Biochemist: Our target is CcdB, a bacterial toxin that poisons DNA gyrase.

Its sequence is: MPQFAVHKNTNAATKAAVPFLLDVQSDLIAELGTRVVVPLYTATAMKGKTLRTLMPTFEIDDKQYVMVTPQLAGIAKRQLGAQVADLSAQRNEIIAALDLLITGI

The starting minibinder, 88 residues long, is: SYFEESRKANLEELRRLKKQVESDYEEAKKIGGSEEIEELLRNLLRMRKRLTSVIDEVEATGKPVTREVERLRRAVTFLREKLDLLAN

Where do they meet?

Structural biologist: Every structure and outcome here is computed, and none is measured. The site combines a target loop carrying K49 and L51 to L54, a helix carrying A96, A97, D99, L100 and T103, and the terminal G104 and I105. The binder's third helix meets the loop and helix, while its second touches target I105. All swaps are in the binder, and each variant is compared with its parent, the best design so far.

Biochemist: Do R50→E, R74→Q and E81→D together cost us any binding?

Structural biologist: Yes, predicted binding drops, so the parent stays. In the parent, R50 rests on target I105, R74 touches target A96 and pairs with D99, and E81 hydrogen-bonds to target R52 and T53. Glutamine cannot form a salt bridge, and the shorter aspartate may not reach the loop, but the variant cannot be placed reliably and no swap is isolated.

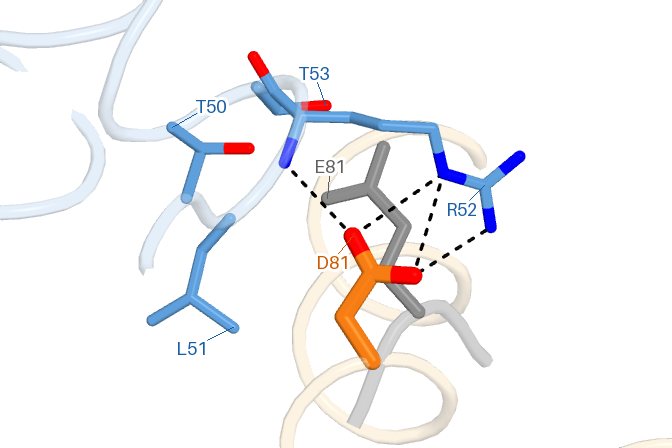
E81→D beside target L51, R52 and T53, with the old side chain gray, the new one orange and target residues blue. In every panel, a dashed line is a polar contact in that particular model; the text counts only contacts that most of the models share.

Biochemist: Good or bad for binding: R71→K, E81→S and K82→Y?

Structural biologist: Neither, as predicted, so we keep the parent. On helix three, K71 retains the salt bridge to target D99. S81 keeps a hydrogen bond to the target's R52 backbone but loses glutamate's bonds to T53, while Y82 settles against target L51. Gains may offset losses.

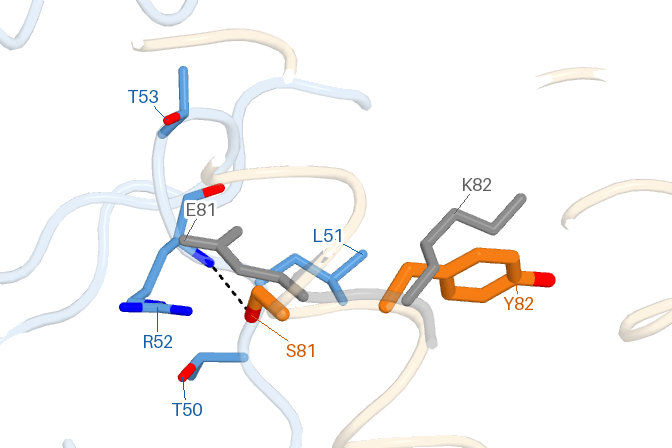
E81→S and K82→Y beside target L51, R52 and T53.

Biochemist: Give me a call on M47→R, R71→M and F78→K: keep, cut, or indifferent?

Structural biologist: Cut; modelled binding worsens, and no dependable pose emerges. The parent's M47 touches target I105, and its F78 nestles against target L51, L54 and L100. Charges probably suit those greasy surfaces poorly, and methionine cannot replace R71's salt bridge to target D99.

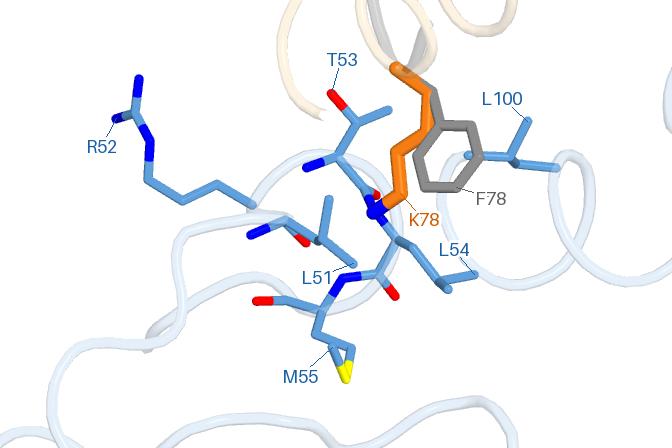
F78→K laid onto the parent's pose, near target L51, L54 and L100.

Biochemist: Is R50→K an upgrade over the parent?

Structural biologist: No, it's a predicted sideways move, and we leave it. Lysine, also long and positive, reaches target I105 from helix two as arginine does, though binder R46 loses its contact there.

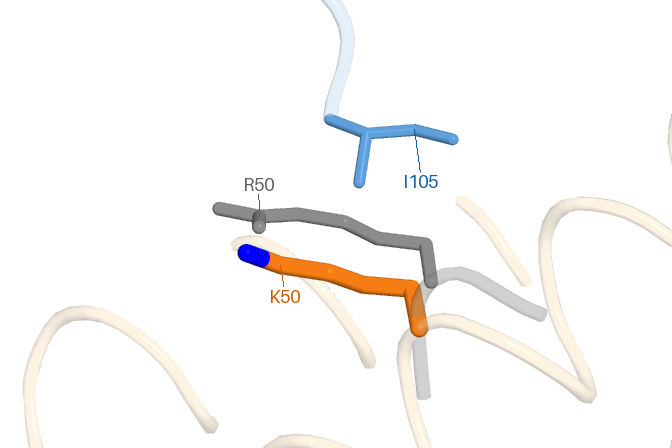
R50→K beside target I105.

Biochemist: True or false: A75→R strengthens binding.

Structural biologist: True, predicted binding improves, and this becomes the parent. Alanine on helix three only grazes target L100. Arginine lies against it, forms a salt bridge with target D99, and hydrogen-bonds to T103 and the backbones of D99 and G104. Binder R74 gives up its own bridge to that aspartate, but the new polar network apparently outweighs the loss.

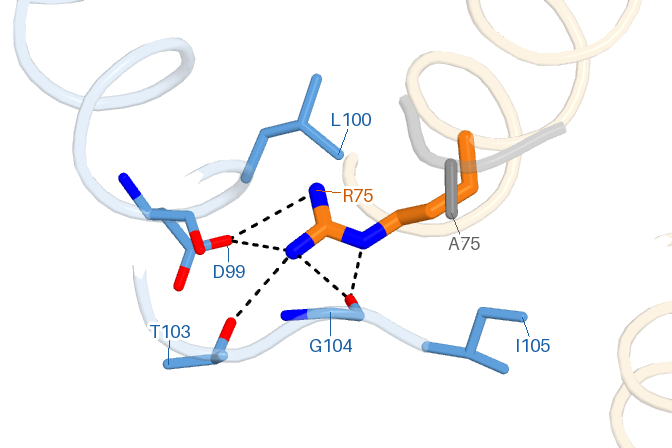
A75→R among target D99, L100, T103 and G104.

Biochemist: Does R74→F weaken or strengthen the grip?

Structural biologist: It strengthens the predicted grip and is carried forward. In this parent, R74 only touches target A96. Phenylalanine covers target T53, A96 and L100, a largely nonpolar patch that probably prefers a ring to an unpaired charge. Binder R75 and F78 also gain contact with target I105, although R71 loses a hydrogen bond to target G104.

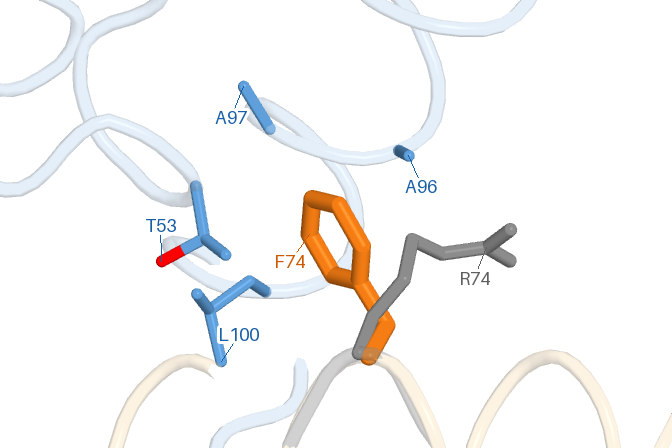
R74→F beside target T53, A96 and L100.

Biochemist: Does V65→A cost us anything?

Structural biologist: No cost; computed binding holds, and the parent stays. Neither side chain at this binder loop position makes lasting contact with the target.

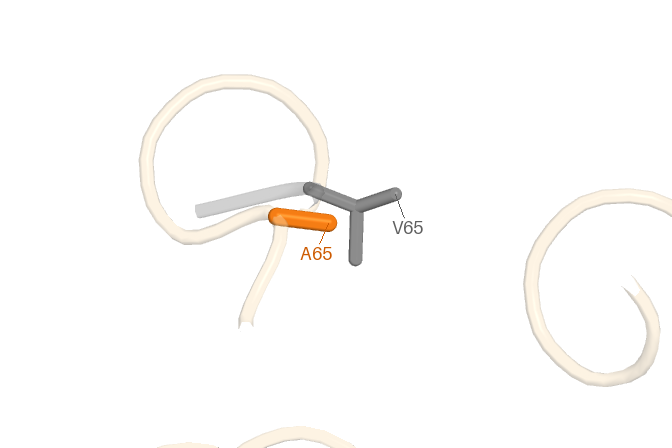
V65→A, with no target residue close enough to draw.

Biochemist: Good or bad: K8→R, R50→K and L85→M?

Structural biologist: Neither, by prediction, so none is kept. Position 8, on helix one, stays off the interface. K50 sits more fully on target I105, but binder R75, F78 and L79 lose touch with it. M85 keeps leucine's contact with target L51 and drops the one with K49.

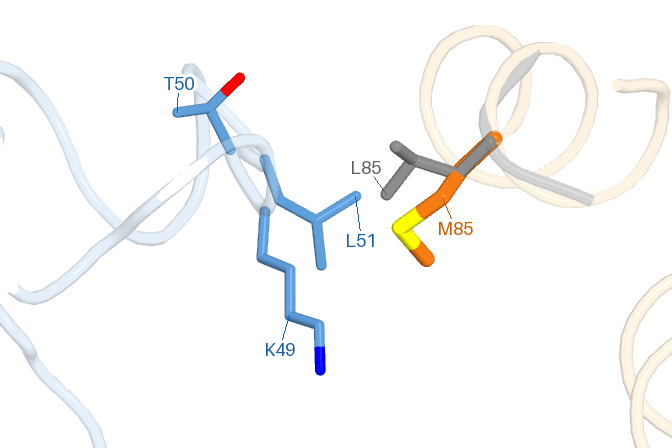
L85→M beside target K49, T50 and L51.

Biochemist: Keep, cut, or indifferent on R50→Y?

Structural biologist: Indifferent; predicted binding is flat, and the parent stands. Tyrosine leans on target I105, which arginine now only brushes, but binder R75, F78 and L79 again let go of it. That looks like an even trade.

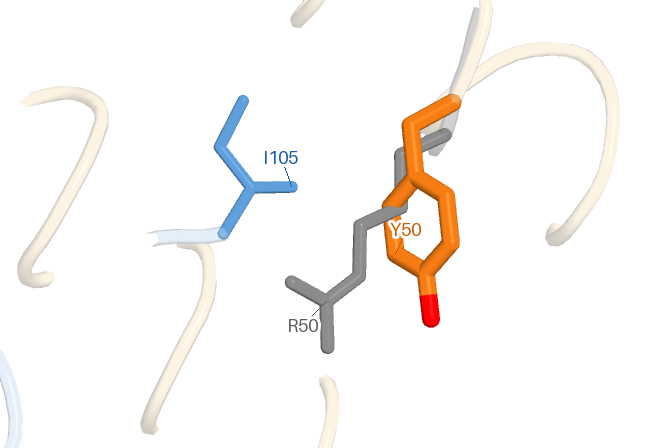
R50→Y beside target I105.

Biochemist: Are N43→H, M47→Y and R75→S an upgrade?

Structural biologist: No, they're a large predicted downgrade, with no trustworthy pose. Serine is uncharged and too short to reproduce R75's network around target D99, a plausible cause. But the other swaps put rings where N43 and M47 approach target I105, so the blame may be shared.

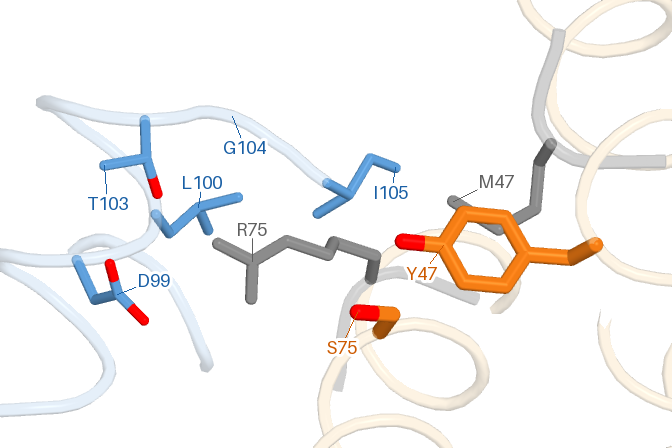
R75→S and M47→Y near target D99, T103 and I105.

Biochemist: True or false: F78→Q strengthens binding.

Structural biologist: False; predicted binding gets far weaker. The parent's F78 spans target L51, T53, L54, L100 and I105, linking loop, helix and tail. The variant's placement is uncertain, but a polar amide is probably a poor substitute in that hydrophobic center.

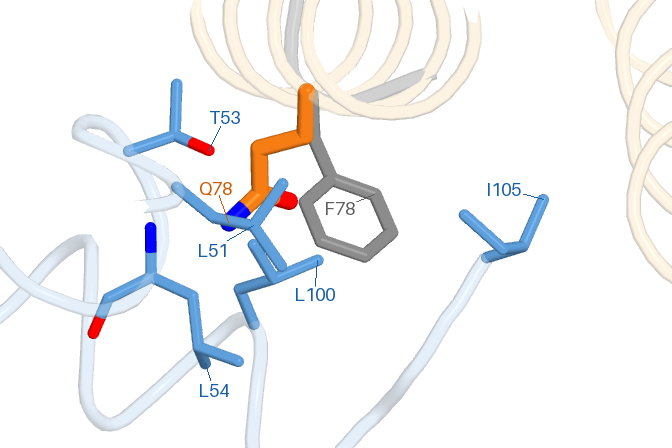
F78→Q laid onto the parent's pose, near target L51, L54 and L100.

Biochemist: Do R46→W, R71→N and F74→W weaken or strengthen the grip?

Structural biologist: They weaken it greatly, as modelled. W46 still touches target I105, but N71 loses arginine's salt bridge to target D99 and hydrogen bond to T103. W74 reaches target E93 and leaves L100. Either loss could matter, and this variant doesn't separate them.

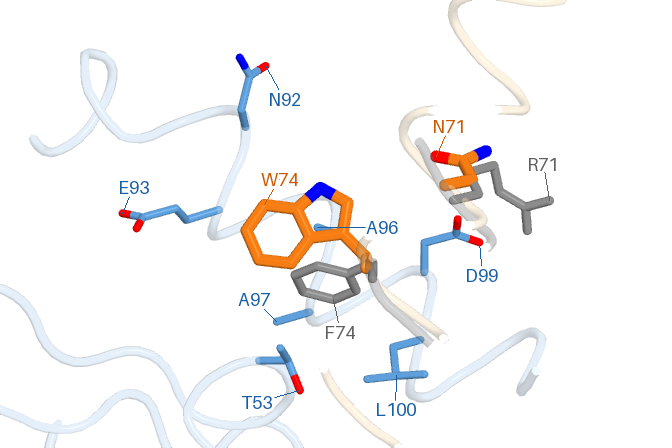
F74→W and R71→N near target E93, A96, D99 and L100.

Biochemist: Do R50→S, R71→N and F74→Y cost us anything?

Structural biologist: Yes, a great deal of predicted binding, and the pose is unresolved. R50 only skims target I105 in the parent, so I suspect the loss of R71's charge beside target D99, the added hydroxyl near target A96 and L100, or both.

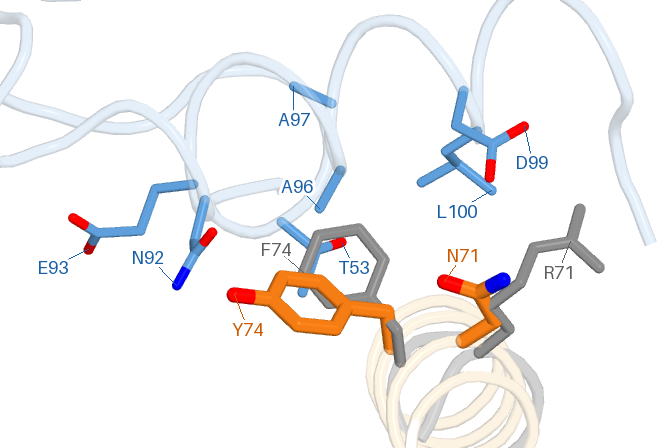
F74→Y and R71→N near target T53, A96, D99 and L100.

Biochemist: Good or bad: F78→W?

Structural biologist: Bad; predicted binding falls sharply. Without a reliable pose I can only infer that the larger ring fits poorly among the target leucines surrounding F78. Taken with glutamine, this suggests that both shape and hydrophobicity matter.

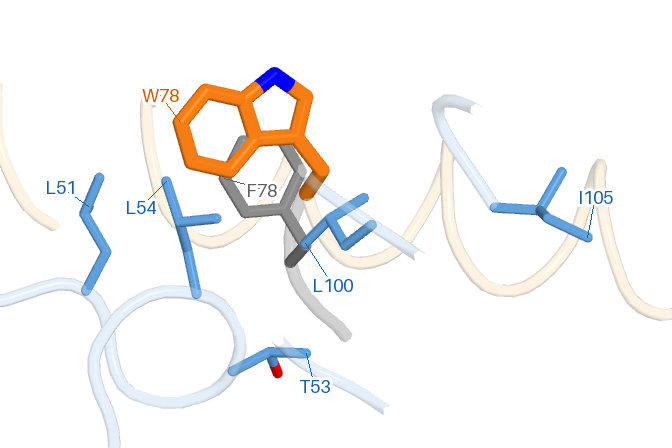
F78→W near target L51, L54 and L100.

Biochemist: What's your call on F74→Y alone?

Structural biologist: Cut; computed binding worsens. Tyrosine keeps target T53 and A96 but loses L100, as tryptophan does, and neighboring binder residues lose contacts with target T53 and I105. The patch seems to prefer a plain phenyl ring. The drop is smaller than with R50→S and R71→N added, suggesting that pair does further harm.

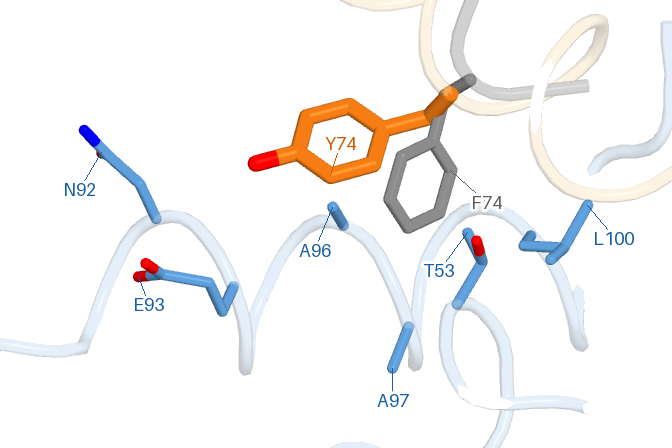
F74→Y beside target T53, A96 and L100.

Biochemist: Are I37→M, E39→Q and R50→K an upgrade?

Structural biologist: Yes, a predicted upgrade, and all three helix-two swaps enter the parent. K50 settles onto target I105 and R71 regains its hydrogen bond to target G104, while binder F78 and L79 leave target I105. Positions 37 and 39 have no stable target contact, and R50→K was neutral in earlier variants, so the contacts don't explain the gain.

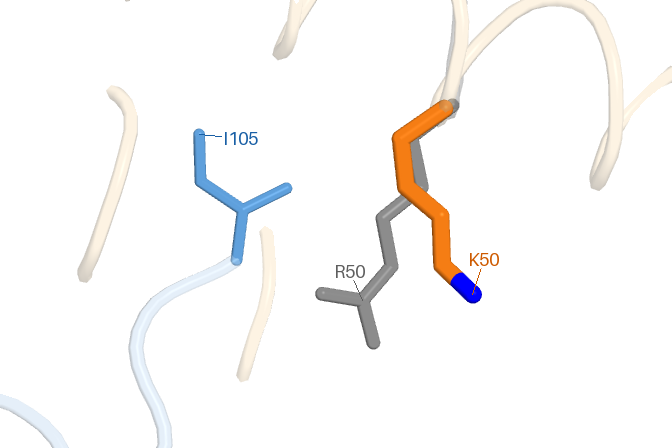
R50→K beside target I105.

Biochemist: True or false: N88→E strengthens binding.

Structural biologist: False; predicted binding is essentially unchanged, so N88 stays. This is the binder's last residue, and neither version holds a contact with the target.

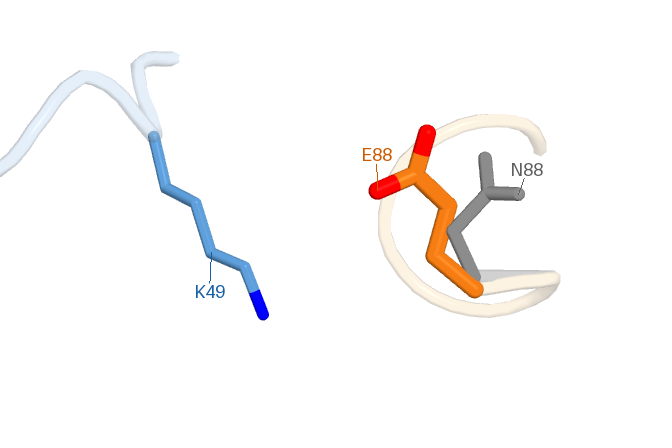
N88→E near target K49.

Biochemist: Which design comes out best overall?

Structural biologist: The one carrying I37→M, E39→Q, R50→K, R74→F and A75→R. It is predicted to bind far better than the start, with a confidently modelled interface.

Its sequence is: SYFEESRKANLEELRRLKKQVESDYEEAKKIGGSEEMEQLLRNLLRMRKKLTSVIDEVEATGKPVTREVERLRFRVTFLREKLDLLAN

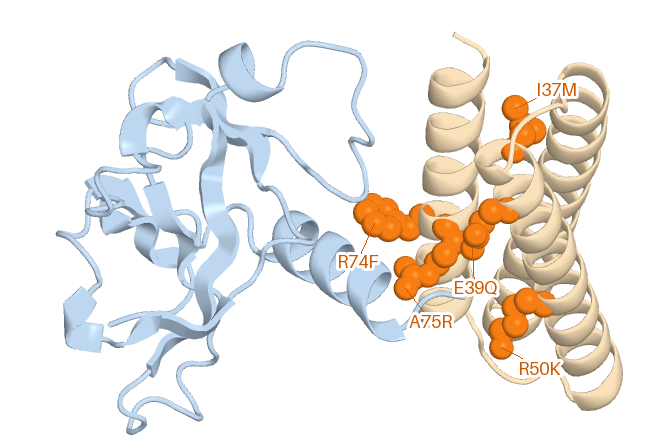
The final complex, with the target pale blue, the binder pale orange and side chains that differ from the start as orange spheres.

Biochemist: So what does this target want from a binder?

Structural biologist: The predictions favor a helix with a hydrophobic center and polar anchors on either side. Phenylalanines at binder positions 74 and 78 cover target L51, T53, L54, A96 and L100. Arginines at 71 and 75 engage target D99, T103 and G104, and glutamate at 81 hydrogen-bonds to the target loop, although lysine at 71 and serine at 81 are tolerated in one combination. On helix two, R46, M47 and K50 rest on target I105, with position 50 also accepting arginine or tyrosine.

The predictions argue against polar side chains or a larger ring at 78, and against tyrosine at 74. Tryptophan at 74 and short, uncharged residues at 71 or 75 also look risky, though that evidence comes largely from combined swaps.